Minibinder mutants against a bacterial universal stress protein

The target is a bacterial universal stress protein, with this sequence: MESWKAKLIIVGVDGSDASVDAASVAASLARSAGARLHIVTVVKPPEGWWGIIESPPTASALGNALEEAQRKVLDLTTSRVDLDGIEYETVEEIGDPGRALAGYCEQHEADLLVIGRHGAGLFDRLTIGSVTHRLLHDAPCPVMVVP

The starting minibinder is: MKNKKKIYEFELYVKDEDGSERVFYLYIPRNNKNDSEEEVIEIRKQIVELLSGYKVKDYEEVE

Co-folded model of the target and the binder:
Amino acid sequence: MESWKAKLIIVGVDGSDASVDAASVAASLARSAGARLHIVTVVKPPEGWWGIIESPPTASALGNALEEAQRKVLDLTTSRVDLDGIEYETVEEIGDPGRALAGYCEQHEADLLVIGRHGAGLFDRLTIGSVTHRLLHDAPCPVMVVP
Amino acid sequence: MKNKKKIYEFELYVKDEDGSERVFYLYIPRNNKNDSEEEVIEIRKQIVELLSGYKVKDYEEVE
């Protein structure tokens, strides 16, 4: 009989203490399973700035600020989580956090998604509660919530 | 109300290194091919064993 096995674990992070704690749990699970870990941050730009981010050849001050903020979230997370012995990578996504995380898990055939209860993106009104509800509805794999 | 995907919810009780109890929530969706409660329970067991691999030290320290 085929049984579930963790080969790829995804954790969504936003730089909050809750998301770093969730990343620590995800790292522990990945180590135990011998799984790969993808540390994913999602930012949703304000609607007024949507076109600026998608404008080719231009790096706008907004686009640079969002990329720098995502890098800071990932750097903070990787500096505070014990990743020894884990094959991991960091990932920057743009869009609605719930849909982006669910889509990422589907695209990469993730076996488990881990999130913190209050894992908010840079634009926080869209991440708490609503992200969790969206993820639970759309996720193609088990989801663990670390309060 | 649209047809909702079946989602199983579990509370996972774990102990941190300082002995404090924590609750993690685990949500497992089913697909139409895996309409077996036994398979969902097996997935839960596998995930709990992964927590026990790291958090088992915390549980054993609480004994």
């Amino acid at each position: 009989m085929e049984s579930w096995k963790a080969k790829l674990i995804i954790v969504g992070v936003d730089g909050s203490d809750a998301s770093v704690d969730a990343a620590s749990v995800a790292a522990s699970l990945a180590r135990s399973a011998g799984a790969r870990l993808h540390i994913v941050t999602v930012v949703k730009p304000p609607e007024g700035w949507w076109g600026i981010i998608e404008s080719p050849p231009t790096a706008s001050a907004l686009g640079n600020a969002l990329e720098e903020a995502q890098r800071k979230v990932l750097d903070l997370t990787t500096s505070r989580v014990d990743l020894d012995g884990i094959e991991y990578e960091t990932v920057e996504e743009i869009g609605d956090p719930g849909r982006a995380l669910a889509g990422y898990c589907e695209q990469h055939e993730a076996d488990l998604l881990v999130i913190g209860r209050h894992g908010a993106g840079l634009f926080d009104r869209l991440t708490i509660g609503s992200v969790t509800h969206r993820l639970l509805h759309d996720a193609p794999c088990p989801v663990m919530v670390v309060p | 109300m649209k047809n909702k995907k079946k989602i199983y919810e579990f509370e996972l009780y774990v102990k941190d290194e300082d002995g404090s109890e924590r609750v993690f929530y685990l949500y497992i969706p089913r697909n139409n091919k895996n309409d077996s409660e036994e398979e969902v329970i097996e997935i839960r067991k596998q995930i709990v064993e992964l927590l026990s691999g790291y958090k088992v030290k915390d549980y054993e320290e609480v004994e």

Nothing here is measured in the laboratory; all structures and effects on binding are computational predictions.

1. Is predicted binding worse or better with the binder swaps F24N and L26A? Much worse, and the starting design stays. Both positions lie on the binder's second strand, where F24 rests against the target's V25, M144 and V146, and L26 against its M144. The mutant cannot be placed reliably on the target, so its contacts are unknown. A polar asparagine and a tiny alanine probably leave this greasy patch poorly covered.

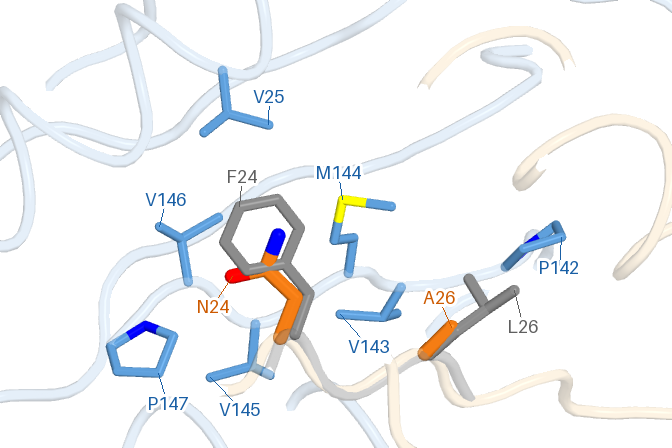
F24N and L26A near the target's V25, M144 and V146, with old side chains gray, new ones orange and target residues blue. Each close-up shows one of several predicted models, with close polar atoms joined by dashes; the text counts only contacts that most of the models share.

2. Would Y27F, E39D, Q46E and G53D likely compromise the binder's hold? Unlikely; the hold is predicted to tighten, and all four swaps carry forward. On the second strand, F27 keeps the tyrosine's contacts with the target's L136 and V145 and its backbone hydrogen bond to V143, so the hydroxyl seems dispensable. In the helix, D39 now grazes the target's M1, and E46 lies against its W4 as the glutamine did. In the following loop, G53 only brushed the target's S32, whereas D53 hydrogen-bonds to its S28. Binder S52 also gains a hydrogen bond to target S32 and binder L51 reaches target M144, while binder Y54 leaves S28. The new bonds to the serines may help, but no single swap can take the credit.

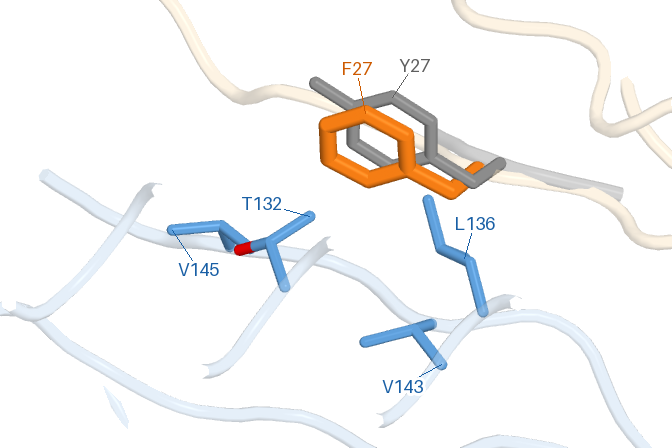
Y27F beside the target's L136, V143 and V145.

3. Can you tell me whether L26V with N31I improves or worsens predicted binding? It worsens it, and mutant 2 remains the best design so far. V26 still meets the target's M144, but the binder's I47 loses target P142 and its L51 loses M144. Loop residue 31, which skimmed the target's P140 as asparagine, only skims P140 and P142 as isoleucine. The shorter valine may support the surrounding nonpolar cluster less well.

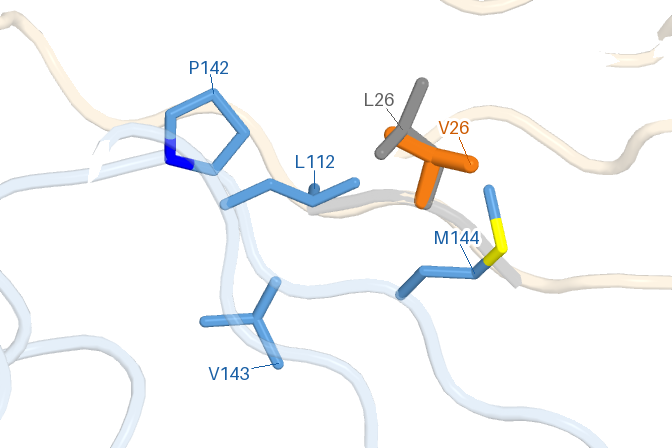
L26V beside the target's L112, P142 and M144.

4. Can the mutant with F24V, F27E, D39K and L50M out-bind the best design so far? No, it is predicted to fall far short. V24 keeps the target's M144 but no longer reaches V25 or V146. E27 retains the backbone bond to target V143 and gives up L136 and V145. In the helix, K39 trades a light touch on target M1 for light touches on E2, S3 and W4, and M50 adds target A6 and L29 to the leucine's contacts. Binder I47 loses target P142, and binder S52 its bond to S32. Removing both aromatic rings from the strand probably costs more than the methionine can repay.

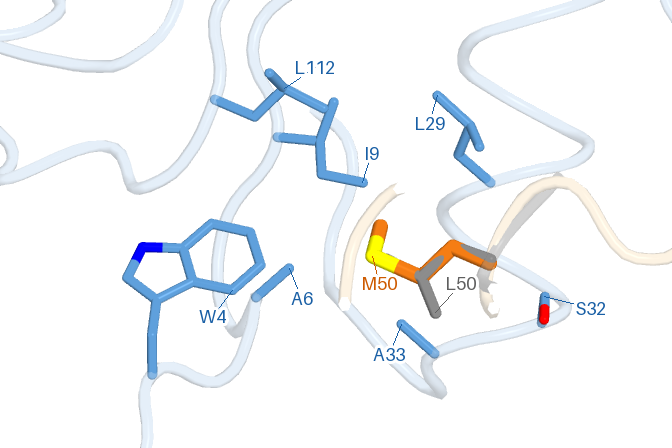
L50M among the target's W4, A6, L29, S32 and A33.

5. Is the interaction likely to be reinforced by Y13F and E63Q? No, it is predicted to stay about as it is, and neither swap is kept. Position 13 is on the binder's first strand and position 63 ends its chain. Neither has a lasting contact with the target before or after, which probably explains why losing a hydroxyl and a charge matters so little.

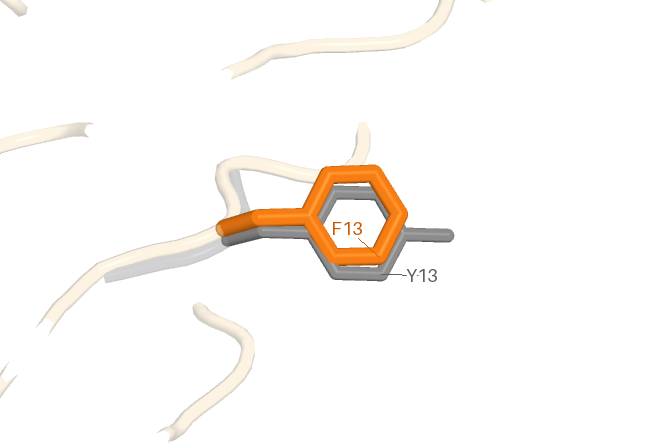
Y13F, with no target residue near enough to be drawn.

6. Is binding expected to be worse or better with E11K and S52T? Better, and both swaps join the best design so far. Position 11, on the first strand, stays clear of the target with either charge. In the loop, T52 keeps the serine's hydroxyl and its hydrogen bond to the target's S32. Binder Y54 regains target S28, while binder L51 loses target M144. These small changes do not clearly explain the gain.

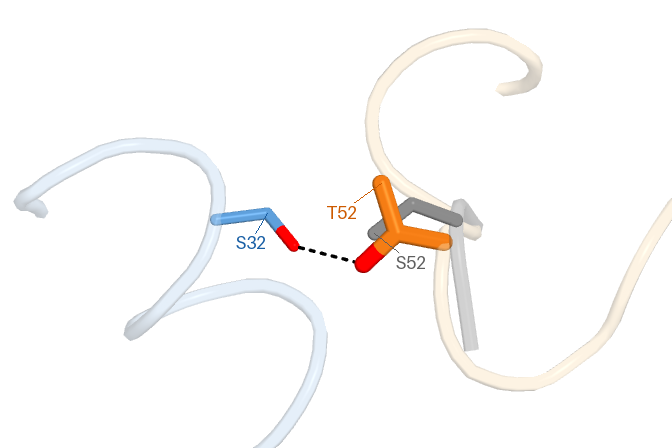
S52T beside the target's S32.

7. Would F24M and Y54F likely compromise the hold on the target? Yes, the prediction is a severe loss, so mutant 6 stays ahead. M24 touches the target's V25 but loses M144 and V146. In the loop, F54 also keeps V25 but loses the tyrosine's contact with target S28. Methionine is nonpolar, yet its thin, flexible chain seems unable to span the patch as a broad ring does. The missing hydroxyl at 54 may contribute too.

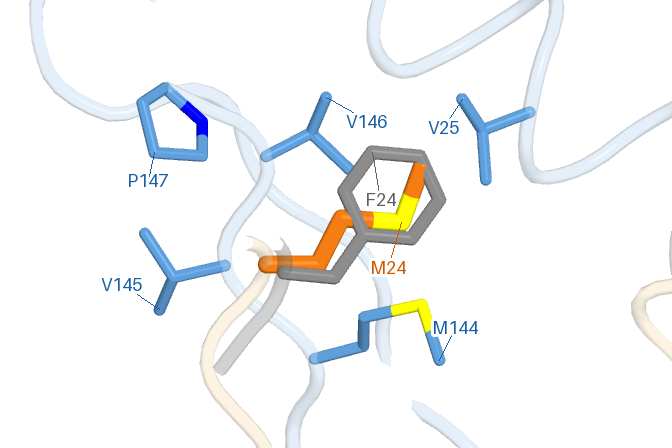
F24M near the target's V25, M144 and V146.

8. Do L26K and L51F together improve or worsen predicted binding? They worsen it greatly and are dropped. K26 makes a backbone bond with the target's V143 but loses the leucine's contact with M144. In the loop, F51 keeps target L29 and reaches M144, and binder L50 gains L29. Along the strand, however, binder Y25 loses target P147 and binder P29 loses P142. A charge is probably unwelcome on this nonpolar face, though the bulkier F51 could also disturb the fit.

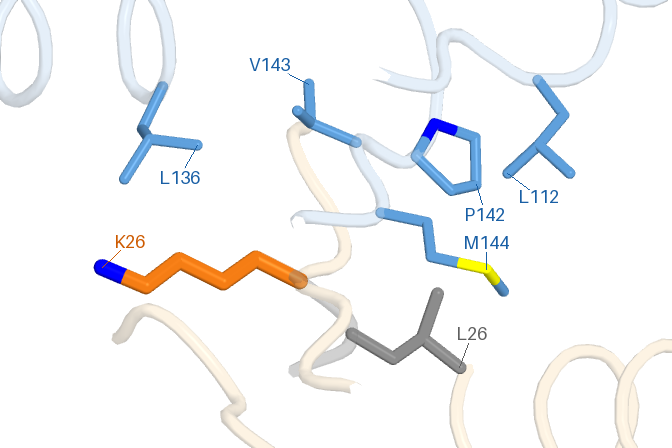
L26K near the target's P142, V143 and M144.

9. Can a mutant carrying E9A, V23I, N31T and N34I out-bind the best design so far? No, the prediction is roughly a tie, and mutant 6 stays. Position 9 on the first strand remains out of contact, and position 23 on the second still just brushes the target's P147. In the loop, T31 loses the hydrogen bond that N31 makes to the backbone of target P140. I34 reaches target P142, where the asparagine had no stable partner, but the binder's P29 and I47 both lose that proline. Gains and losses may simply cancel.

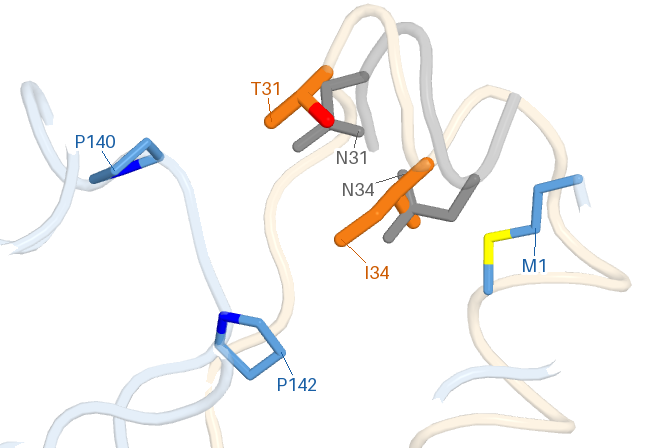
N34I and N31T near the target's M1, P140 and P142.

10. Are L26R and I47M likely to reinforce the interaction? No, they are predicted to undermine it badly, and neither is kept. Binder L26 had covered the target's M144, while I47 in the helix lay against its W4 and P142. No dependable arrangement of the mutant complex emerges. As with lysine, a charge at 26 is a plausible cause, but the methionine's part cannot be separated from it.

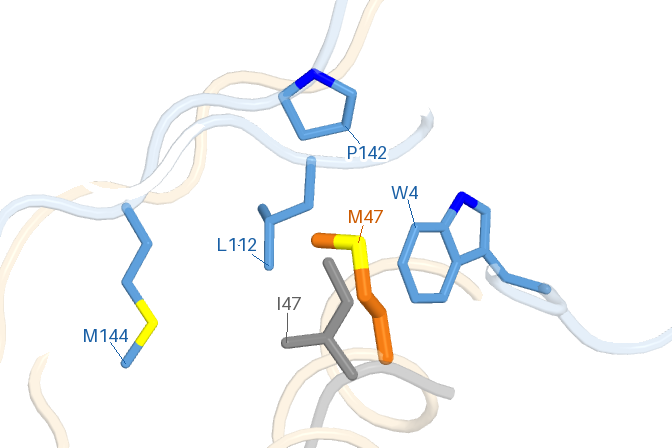
I47M near the target's W4, P142 and M144.

11. Is predicted binding worse or better with N34I and E42I? Better, making this the best design so far, with both swaps carried forward. Neither original residue had a persistent target contact. Now I34 in the loop rests on the target's P142, and I42 in the helix lies against its M1 and S3. Binder D39 and I43 also settle against target M1, with D39 hydrogen-bonding to its backbone, although binder I47 loses P142 and binder L50 loses W4. The added nonpolar surface seems to help the helix hold the start of the target chain. N34I also appeared in the tied mutant 9, which hints at a role for E42I, but the other swaps there leave this uncertain.

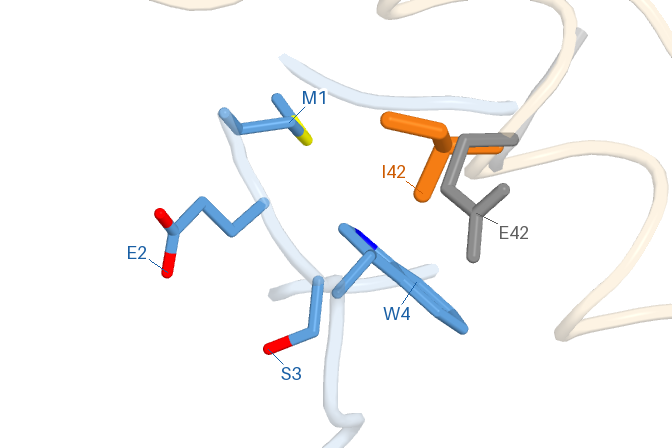
E42I beside the target's M1, E2, S3 and W4.

12. Would K5Q, L26M, F27E and D53N likely compromise the hold? Yes, it is predicted to weaken sharply, and mutant 11 stays ahead. Loop residue 5 only grazes the target's H137 either way. M26 merely brushes target V143 and M144, where leucine sat firmly on M144. E27 keeps its backbone bond to V143 but exchanges target L136 and V145 for H133, to which binder E9 now hydrogen-bonds. N53 preserves the hydrogen bond to target S28 but no longer rests against it. As in mutant 4, the new contacts seem a poor return for lost nonpolar cover.

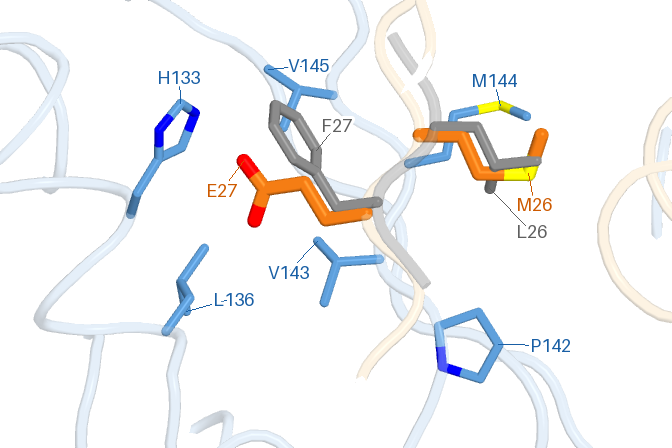
F27E and L26M near the target's H133, L136, M144 and V145.

13. Can you tell me whether R22K, F24M, L26Y and I43W improve or worsen binding? They worsen predicted binding by a wide margin and are discarded. On the second strand, K22 loses the arginine's salt bridge to the target's D21, despite having the same charge. M24 again holds only target V25, while Y26 keeps M144 and adds P142. In the helix, W43 retains target W4 and P142 but loses M1. Binder I7 gains target H137 and binder L50 regains W4. The lost salt bridge and the missing ring at 24 are both reasonable suspects.

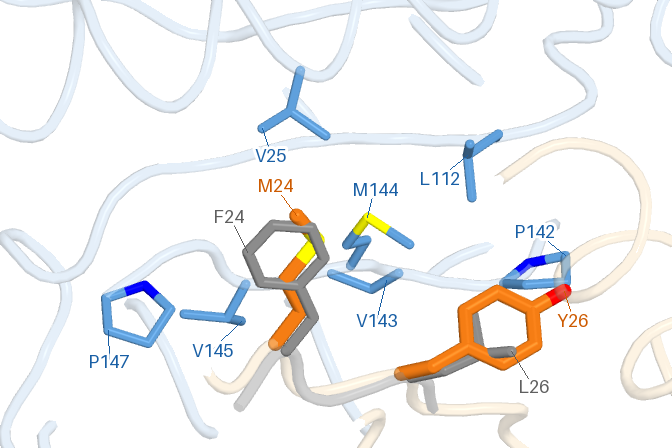
F24M and L26Y near the target's V25, P142 and M144.

14. Can the mutant with Y25H, F27M, L50F and D53G out-bind the best design so far? No, in the prediction it trails far behind. H25 and M27 keep their backbone bonds to the target's V145 and V143, respectively. However, H25 loses the tyrosine's contact with target P147, and M27 lies against L136 and V143 instead of L136 and V145. F50 reproduces the leucine's contacts with target S32 and A33, while G53 gives up the hydrogen bond to S28. Binder E46 gains target S3 and bonds to the backbone of W4 and K5. Backbone pairing alone appears insufficient when the side chains fit less well.

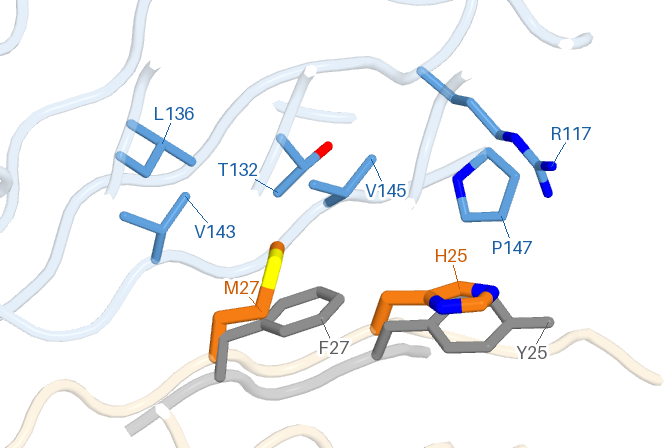
F27M and Y25H near the target's L136, V143, V145 and P147.

15. Is the interaction likely to be reinforced by D39V and L50W? No, it is predicted to be heavily undermined, and the swaps are dropped. The binder shifts on the target. V39 leaves target M1, losing the aspartate's hydrogen bond, and meets W4 and P142. W50 leaves target S32 and A33 for V25 and S28, hydrogen-bonding to the latter. Binder E38 picks up target S3 and W4, but binder N31 loses its bond to P140 and binder I42 loses M1 and S3. Tryptophan may be too large for the leucine's place, and losing the anchor at 39 may let the helix slide.

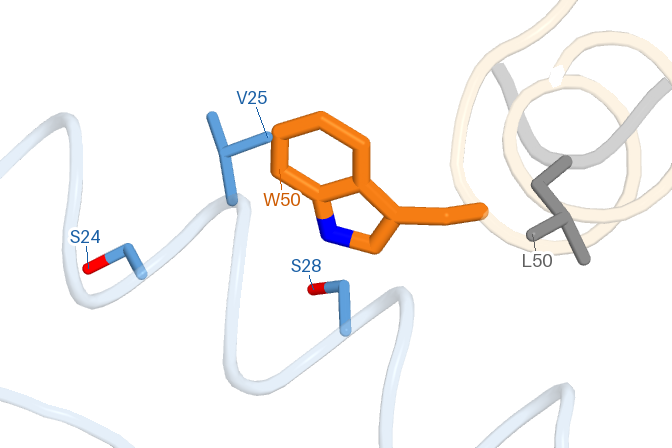
L50W near the target's S24, V25 and S28, with the old binder overlaid on the new pose.

16. Is modelled binding worse or better with L26E and Y54E? Far worse, and neither is kept. Binder L26 had covered the target's M144, and Y54 its V25 and S28. With glutamates in both places, the binder has no trustworthy position on the target. Putting negative charges against largely nonpolar surface is a likely reason.

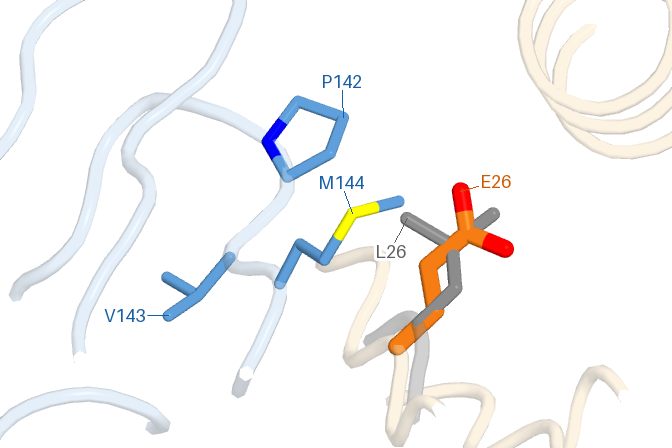
L26E near the target's P142, V143 and M144.

The best design overall is mutant 11, which carries E11K, Y27F, N34I, E39D, E42I, Q46E, S52T and G53D. It is predicted to bind far better than the start, with a confidently modelled interface.

Its sequence is: MKNKKKIYEFKLYVKDEDGSERVFYLFIPRNNKIDSEEDVIIIRKEIVELLTDYKVKDYEEVE

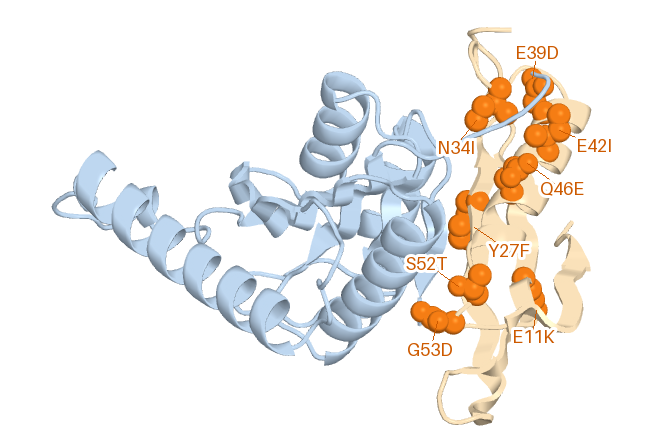
The final complex, with the target pale blue, the binder pale orange and side chains that differ from the start as orange spheres.

The predictions favor a binder strand that pairs with the target's last strand, through backbone bonds from binder Y25 to target V145 and from binder F27 to target V143. Its side chains should supply an aromatic ring at 24 for the target's V25, M144 and V146, leucine at 26 for M144, and phenylalanine or tyrosine at 27 for L136 and V145. Tyrosine at 25 covers the target's P147, and arginine at 22 pairs with its D21.

Beside this strand, the favored design sets nonpolar I34, I42, I43 and I47 against the target's M1, W4 and P142, with binder D39 and N31 bonding to the backbone of target M1 and P140. Binder L50, L51 and Y54 cover the target helix from V25 to A33, while the polar T52 and D53 bond to its S32 and S28.

The predictions argue against charges at binder positions 26 and 27, smaller or more flexible side chains at 24, and tryptophan at 50. Every mutant that replaces F24, L26 or L50 fares worse, though each also carries other swaps, so these preferences are inferred from combinations.